# Reading an antibody interface, mutation by mutation

The target is an LpdD-like chaperone-like domain-containing protein from Clostridia: METDNFWEIKKKLTFTEICVEVRRLGDDYHILVSGGECPHIGCTVLAIPRPSLDGSGKMSSTASVLNVTGHKDEEVCRYLAEKVSAGKKTTVVCTGGIHMDGITKEQIAEIVEAMRIIAGEIVDK

The starting binder is an antibody Fv: VH: QVQLVQSGAEVKKPGSSVKVSCKASGYTLSNYFTHWVRQAPGQGLEWIGWILPFFNLIEYNEKFKGKATITADESTNTAYMELSSLRSEDTAVYYCARLTSDSDDQYWGQGTLVTVSS VL: DIQMTQSPSTLSASVGDRVTITCRSSQSLSYGNSKNYLEWYQQKPGKAPKLLIYKASNLASGVPARFSGSGSGTEFTLTISSLQPDDFATYYCFQNLYDTSTFGQGTKVEVK

Predicted structure:
């Protein structure tokens, strides 16, 4: 069931499907990412918005990370949490992971592109 | 207007090190594989390694392990390659490139001449 | 640890000639459903390489139709059907399928 405070984004790749569930809590966001043959919690990232240090006036974010598995799940969760936190100017938690054992560089590139698109969709909603 | 702009030519003494920069514009460097390739005078192309910053993945040609160090700075959208313990054989033009294997979507830097001489 | 070997190392030819260059990979470049991840580059002195062919046989945008690629698995061929003055250059095969990437040693095409 989709509402203004809960929706789902699915992206079908050549080798897997990525699912991102987005829940608003007041102005804040909780994001659950999953994908691949073995759904799991690989990482939890808390991102808090902060003005960029480069003087541009753009927003950035600061992340705190709790790892369960490997660094790839961290990078997925960190990317979503940081991009949405900066884009929405609010607190974001992202949890989950994408099963990536034994995939090729082309399949990794598909995941990177999917994460870019999903983050943009959340920020633009 | 995807563009890769490299740092200028360097003249170095044997035993020293050099760090070549590769600034990307028109795209977010972290989302793509950036390769480093060298070409000694009169010689062929040699692949050195690549980095994918999104996942902090780096791979090297075995010949360059321990010799080259590839990094990236996401805040400046710039990739780097450092060569240590320089020898005259390291005299070459060094290129950075955004390459893929699935399409013709690729971009090359202008090259950086590194000259190692006493 | 993939080795790429081109033949010949140097080729003397005249305008109008049909030119063929071969590339052998130490491991198969076939992946998925019959896709072969072999690229051909052209390089002129003082310039960065220019992509001609990707996935063994696909012509890159802006490349003249006289260039073609063929082959599968471990053996590949670049063909120039009728050599033009602009085609005197060095040609490299390149694999970017595996974790590491590899250029062939190059083939210089020069005026006979």
């Amino acid at each position: 069931m989709e509402t203004d405070n809960f929706w789902e984004i699915k992206k079908k790749l050549t080798f897997t499907e990525i699912c991102v569930e987005v829940r608003r809590l007041g102005d804040d966001y909780h994001i659950l990412v999953s994908g691949g043959e073995c759904p799991h919690i690989g990482c939890t990232v808390l991102a808090i918005p902060r003005p960029s240090l480069d003087g541009s006036g753009k927003m950035s974010s600061t992340a705190s990370v709790l790892n369960v598995t490997g660094h790839k799940d961290e990078e997925v969760c960190r990317y979503l949490a940081e991009k949405v936190s900066a884009g929405k100017k609010t607190t974001v938690v992202c949890t989950g992971g994408i099963h990536m054992d034994g995939i090729t560089k082309e399949q990794i590139a598909e995941i990177v592109e999917a994460m870019r698109i999903i983050a943009g969709e959340i920020v633009d909603k | 207007q995807v563009q890769l702009v490299q740092s200028g030519a360097e003249v170095k003494k044997p035993g020293s090190s050099v760090k070549v920069s590769c600034k990307a514009s028109g795209y977010t460097l972290s989302n793509y594989f950036t390769h480093w390739v060298r070409q000694a005078p009169g010689q062929g192309l040699e692949w050195i390694g690549w980095i994918l910053p999104f996942f902090n993945l780096i791979e090297y040609n075995e010949k360059f392990k321990g010799k080259a160090t590839i990094t990236a700075d996401e805040s400046t959208n710039t990739a780097y390659m450092e060569l240590s313990s320089l020898r005259s054989e390291d005299t070459a033009v060094y290129y950075c490139a955004r390459l893929t294997s699935d399409s013709d979507d690729q971009y090359w830097g202008q090259g950086t001449l590194v000259t190692v001489s006493s | 640890d993939i080795q790429m070997t081109q033949s010949p190392s140097t080729l003397s030819a005249s305008v109008g000639d049909r030119v063929t260059i071969t590339c052998r990979s130490s491991q198969s470049l076939s992946y998925g459903n019959s896709k072969n991840y072999l690229e051909w580059y052209q390089q002129k002195p003082g310039k960065a390489p220019k992509l001609l062919i990707y996935k063994a046989s696909n012509l890159a945008s802006g490349v003249p139709a006289r260039f073609s690629g063929s082959g599968s698995g471990t053996e590949f061929t670049l063909t120039i059907s009728s050599l033009q003055p602009d085609d005197f250059a060095t040609y490299y095969c390149f694999q970017n399928l595996y974790d590491t990437s590899t250029f062939g040693q190059g083939t210089k095409v020069e005026v006979k």

Numbering is sequential along each chain. Binder residues carry VH or VL; all others are the target's.

The site includes a hydrophobic helical patch (Val76, Tyr79, Ile108, Ile111, Val112, Met115) and a loop leading into Lys105 and Glu106. Initially, VH CDR-H2 covers the patch, CDR-H3 meets Glu106, and VL reaches Thr104 and Lys105. All structures and binding changes here come from computer prediction, not laboratory measurement. Each trial is compared with the working design, the best so far.

## Trial 1

Would VH Ser101Ala + VL Leu97Gly strengthen the grip? Yes, stronger binding is predicted, and this becomes the working design.

In CDR-L3, VL Leu97 only grazes Lys105, whereas glycine forms a backbone-to-backbone hydrogen bond with it, perhaps because losing the side chain allows a closer approach. VH Ala101 gives up serine's hydrogen bonding to Glu106, but that acid gains a salt bridge from VL Lys35 and a hydrogen bond from VL Tyr37.

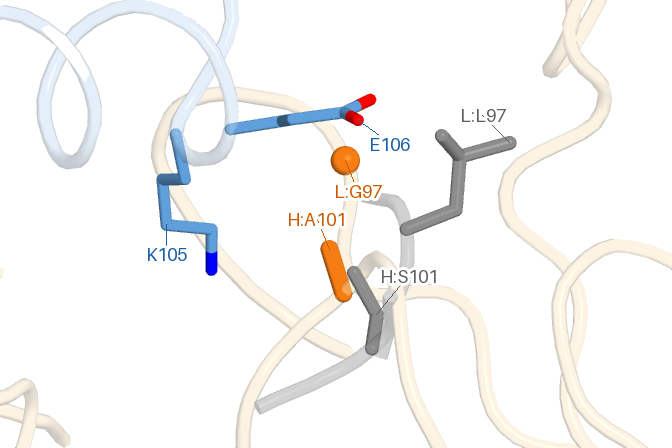
VL Leu97Gly and VH Ser101Ala beside Lys105 and Glu106, with old side chains gray, new ones orange and target residues blue. Here and below, any dashes link polar atoms that lie close in one sampled model; the discussion ignores those that don't recur across predictions.

## Trial 2

Is VL Asp99Met + VL Ser101Tyr a gain or a loss? A large predicted loss.

Both original CDR-L3 residues hydrogen-bond to Lys105, the aspartate through backbone. The variant has no reliable placement; bulkier side chains may crowd this polar pocket.

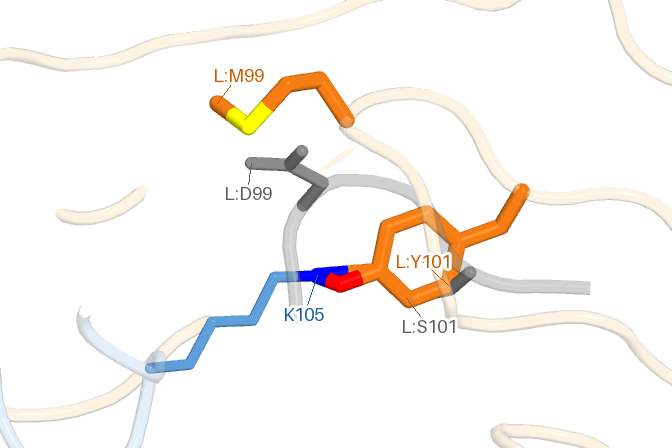
VL Asp99Met and VL Ser101Tyr with Lys105.

## Trial 3

Is VH Asn31Arg + VL Gly97Leu expected to increase affinity? No, a steep decrease is expected.

VH Asn31 in CDR-H1 rests against Val112 and Arg116. Arginine keeps only Arg116, bringing positive charges together, which probably costs something. VL Leu97 touches Thr104 but loses the backbone bond to Lys105.

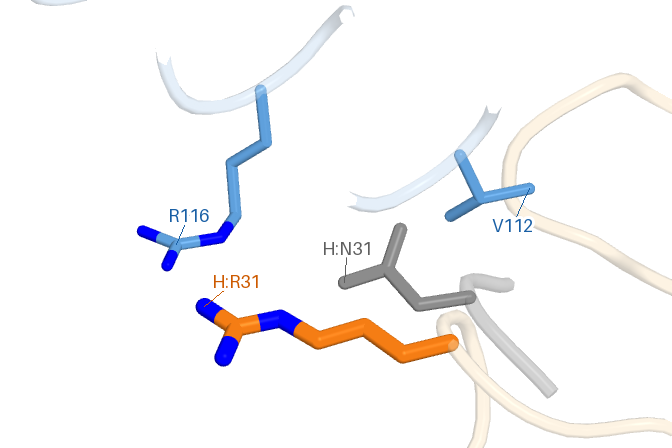
VH Asn31Arg with Val112 and Arg116.

## Trial 4

Where does VH Phe55Ile + VL Tyr37His belong: stronger, weaker or unchanged? Much weaker, by prediction.

VH Phe55 nestles among Glu75, Val76, Met100, Ile108, Ile111 and Val112. The shorter, branched isoleucine instead meets Tyr79, Val112 and Met115, suggesting it cannot fill the same space. In CDR-L1, VL His37 loses tyrosine's contacts with Thr104 and Glu106.

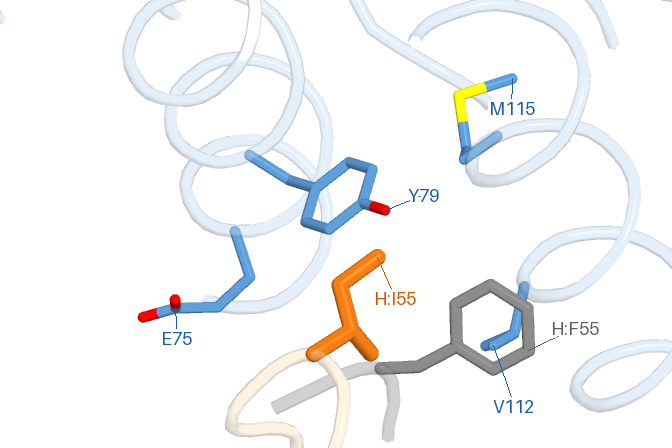
VH Phe55Ile with Glu75, Tyr79, Val112 and Met115, the old binder overlaid on the new pose.

## Trial 5

If we swap in VH Phe33Val + VH Phe54Gly + VL Tyr98Trp, does the hold change? Yes, the modelled hold is far weaker.

VH Phe33 lies against Lys105 and Ile108, VH Phe54 against Tyr79, Val112 and Met115, and VL Tyr98 against Gly102 and Ile103. Removing both phenyl rings while enlarging the tyrosine leaves no dependable pose, so blame cannot be assigned.

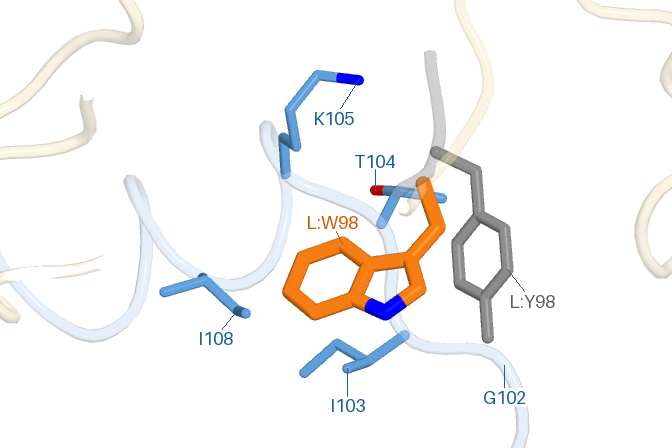
VL Tyr98Trp with Gly102, Ile103, Thr104, Lys105 and Ile108.

## Trial 6

Would VH Trp50Gln + VH Phe54Tyr tighten binding? No, it is predicted to weaken sharply.

VH Trp50 offers Lys105 a broad aromatic face, which glutamine lacks. VH Tyr54 adds a hydroxyl at a position facing the hydrophobic patch. Either could hurt, but the variant's pose is too uncertain to tell.

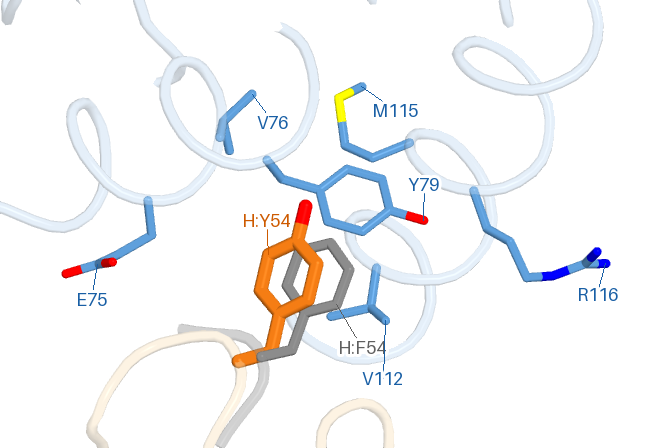
VH Phe54Tyr with Tyr79, Val112, Met115 and neighbors.

## Trial 7

Does VH Leu52Gly + VH Asn56Leu + VL Tyr98Phe gain or lose? It loses predicted affinity.

VH Gly52 drops leucine's light contact with Ile108 and Val112. As the pose shifts, VH Leu56 lands on Tyr79 and Val112, whereas asparagine brushed His71 and Glu75. VL Phe98 trades Gly102 and Ile103 for Thr104 and a backbone bond to Lys105. The new contacts apparently do not compensate.

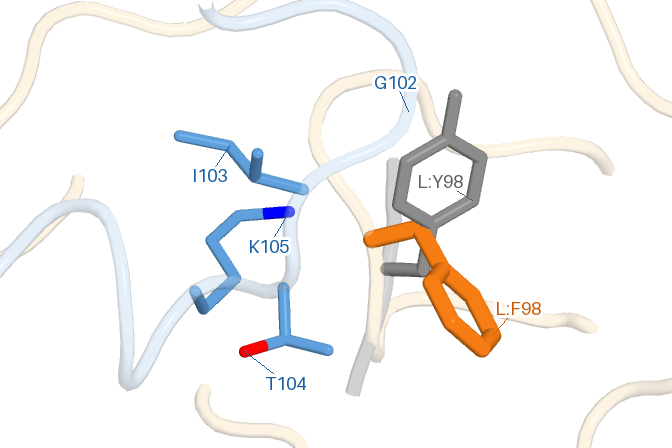
VL Tyr98Phe with Gly102, Ile103, Thr104 and Lys105.

## Trial 8

Should we expect higher affinity from VH Asn56Thr + VH Leu57Gly? No, expect much lower affinity.

VH Thr56 gains a hydrogen bond to Glu75, but VH Gly57 abandons leucine's packing against His71 and Lys72. VH Phe55 also loses Met100. Lost packing, or a floppier CDR-H2, may outweigh the new bond.

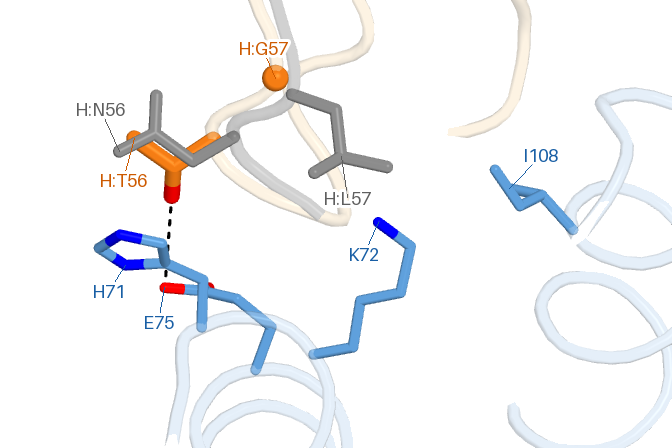
VH Asn56Thr and VH Leu57Gly with His71, Lys72, Glu75 and Ile108.

## Trial 9

Is VH Leu52Arg + VH Phe55Tyr + VL Tyr37Trp a stronger, weaker or equal binder? A far weaker one, as computed.

No convincing pose emerges. Plausibly, VH Arg52 and VH Tyr55 bring a charge and a hydroxyl to a surface that prefers hydrocarbon, while VL Trp37 cannot reproduce tyrosine's hydrogen bond to Glu106.

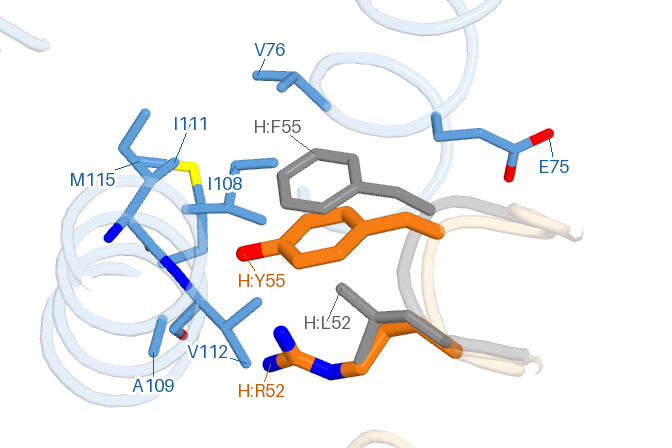
VH Leu52Arg and VH Phe55Tyr near Val76, Ile108, Ile111 and Val112, the variant overlaid on the earlier design's pose.

## Trial 10

With VH Phe54Pro + VL Tyr31His + VL Gly97Leu, does the binder hold differently? Yes, its predicted hold loosens.

VH Pro54 only skims Tyr79 and Arg116, giving up phenylalanine's hydrophobic packing, a possible cause. VL His31 meets Thr104 more fully than tyrosine did. VL Leu97 also touches Thr104 and here keeps the backbone bond to Lys105, so leucine does not always prevent it.

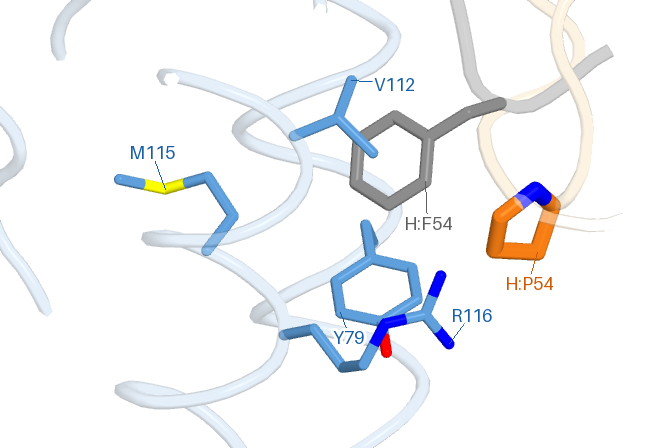
VH Phe54Pro with Tyr79, Val112, Met115 and Arg116.

## Trial 11

Would VH Phe54Val + VH Ser103Thr + VH Gln106Ser strengthen the grip? Yes, the prediction improves, and all three mutations enter the working design.

VH Val54 keeps Tyr79 and Val112 but releases Met115, while Ile108 passes from VH Phe55 to VH Leu57. A compact hydrophobe may let CDR-H2 settle better. Neither CDR-H3 position steadily touches the target before or after, though indirect effects remain possible.

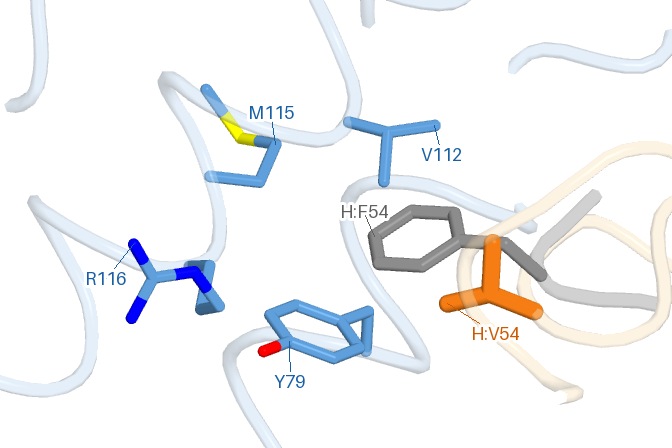
VH Phe54Val with Tyr79, Val112, Met115 and Arg116.

## Trial 12

Is VH Phe33Asp + VH Leu52Met a gain or a loss? A heavy loss, in the modelling.

The variant finds no trustworthy pose. Aspartate might seem a partner for Lys105, but it removes the ring covering both that lysine and nonpolar Ile108. The effect of VH Met52, replacing a leucine that grazes Ile108 and Val112, cannot be separated.

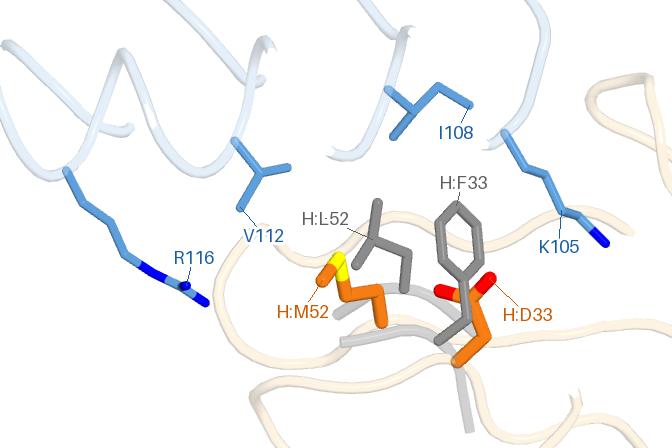
VH Phe33Asp and VH Leu52Met with Lys105, Ile108, Val112 and Arg116.

## Trial 13

Is VH Phe33Leu + VH Asp102Asn + VL Tyr98Gly expected to raise affinity? No, a decrease is expected.

VH Leu33 keeps Lys105 but loses Ile108. VH Asn102 removes a negative charge near Glu106, yet scarcely touches it. VL Gly98 exchanges packing on Gly102 and Ile103 for a backbone bond to Lys105. Lost packing seems to outweigh any charge relief.

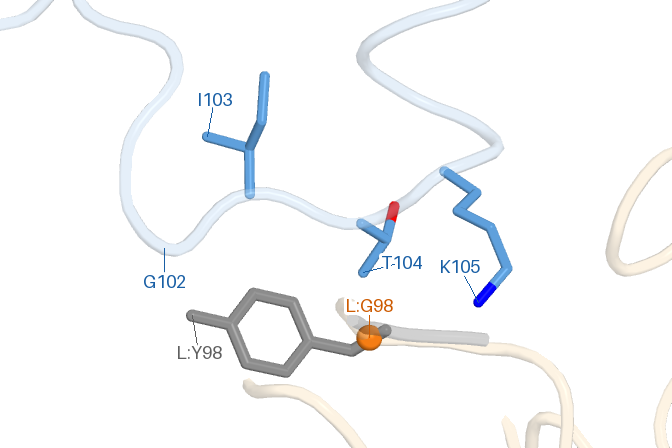
VL Tyr98Gly with Gly102, Ile103, Thr104 and Lys105.

## Trial 14

Which bin suits VH Asn56Tyr + VL Ser101Gly: stronger, weaker or unchanged? Weaker, according to the prediction.

In the working design, VH Asn56 now hydrogen-bonds to Glu75; tyrosine lies against Arg78 instead. VL Gly101 lacks the hydroxyl that bonded to Lys105. Both charged residues lose a polar partner, which may explain the decline.

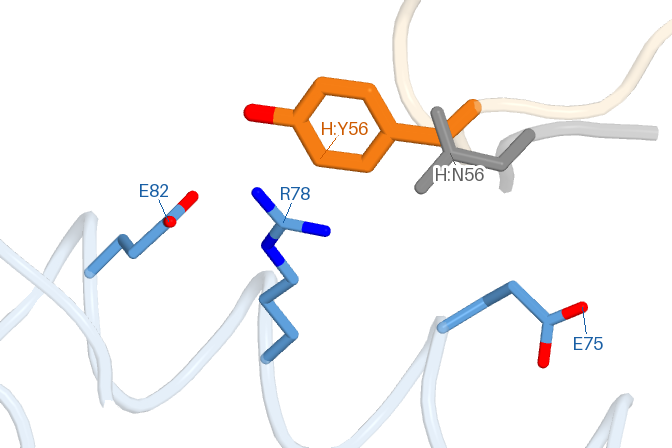
VH Asn56Tyr with Glu75, Arg78 and Glu82.

## Trial 15

If we swap in VH Val54Phe + VH Asn56Ser + VL Gly97Leu, does the hold change? Yes, the computed hold weakens greatly.

VH Phe54 regains Met115, but the shorter VH Ser56 loses the hydrogen bond to Glu75, and VL Leu97 trades its Lys105 backbone bond for contact with Thr104. Extra hydrophobic contact apparently cannot replace those bonds.

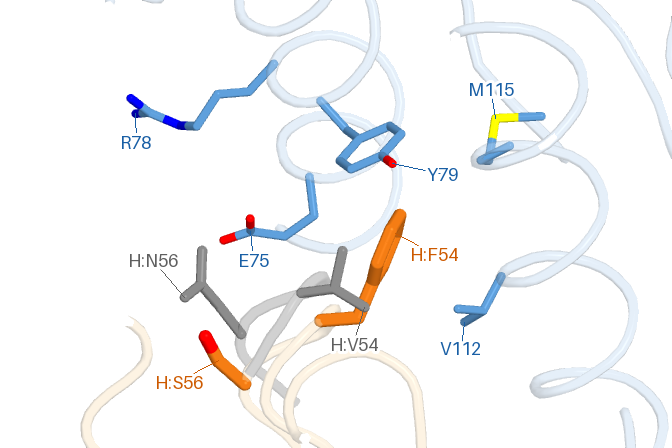
VH Val54Phe and VH Asn56Ser with Glu75, Arg78, Tyr79, Val112 and Met115.

## Trial 16

Would VH Trp50Asp + VH Phe55His + VL Ser101Arg strengthen binding? No, far weaker binding is predicted.

The pose is unresolved, leaving only inference. VH Asp50 removes the ring against Lys105, VH His55 brings polarity to the hydrophobic patch, and VL Arg101 replaces a hydrogen-bond partner of Lys105 with a like charge.

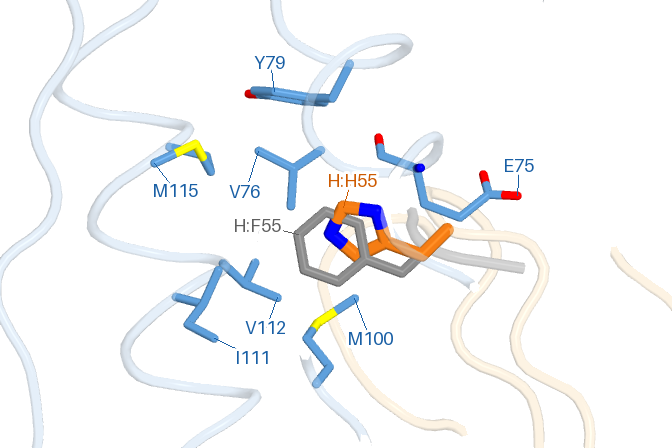
VH Phe55His near Val76, Met100, Ile111 and Val112, the variant overlaid on the earlier design's pose.

## Trial 17

Is VH Val54Phe + VH Ser106Gln + VL Gly97Leu a gain or a loss? A large predicted loss.

VH Phe54 again reaches Met115, and VH Gln106, like serine, makes no steady contact. VL Leu97 merely brushes Lys105, losing the backbone bond, and the VL Lys35 salt bridge to Glu106 disappears. Every variant restoring this leucine fares worse, implicating it, although it is never tested alone.

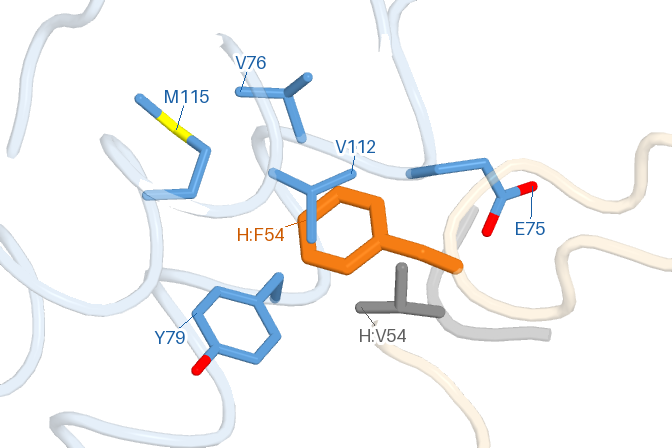
VH Val54Phe with Glu75, Val76, Tyr79, Val112 and Met115.

## What this target wants

The best design comes from trial 11 and carries VH Phe54Val + VH Ser101Ala + VH Ser103Thr + VH Gln106Ser + VL Leu97Gly. Its interface is confidently modelled and its predicted binding far exceeds the start's: VH: QVQLVQSGAEVKKPGSSVKVSCKASGYTLSNYFTHWVRQAPGQGLEWIGWILPVFNLIEYNEKFKGKATITADESTNTAYMELSSLRSEDTAVYYCARLTADTDDSYWGQGTLVTVSS VL: DIQMTQSPSTLSASVGDRVTITCRSSQSLSYGNSKNYLEWYQQKPGKAPKLLIYKASNLASGVPARFSGSGSGTEFTLTISSLQPDDFATYYCFQNGYDTSTFGQGTKVEVK

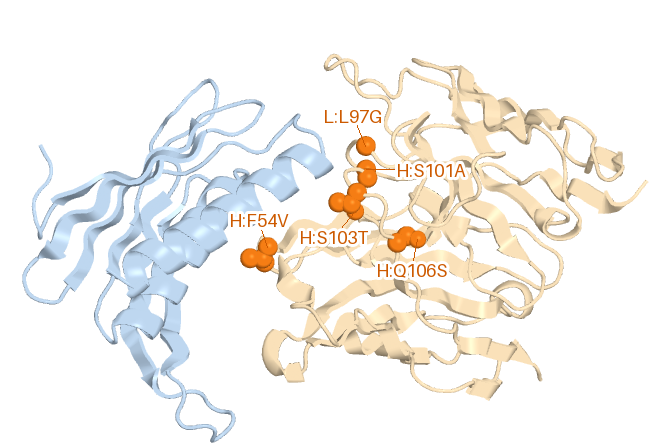
The final complex, with the target pale blue, the binder pale orange and side chains that differ from the start as orange spheres.

Because mutations came in groups, individual preferences are inferred. On the helical patch, the predictions favor hydrophobic side chains: aromatic VH Phe55, compact VH Val54 and VH Leu57, with polar VH Asn56 bonding to neighboring Glu75.

Around Lys105, they favor the rings of VH Phe33 and VH Trp50, plus hydrogen bonds from VL Asn96, VL Gly97, VL Asp99 and VL Ser101. VL Tyr98 covers the adjacent loop. Glu106 suits the hydroxyl of VL Tyr37 and the positive charges of VL Lys35 and VL Lys55.

The predictions discourage added polarity at VH position 55, positive charge facing Arg116 or Lys105, added bulk at VL positions 97, 99 and 101, and removal of the rings flanking Lys105.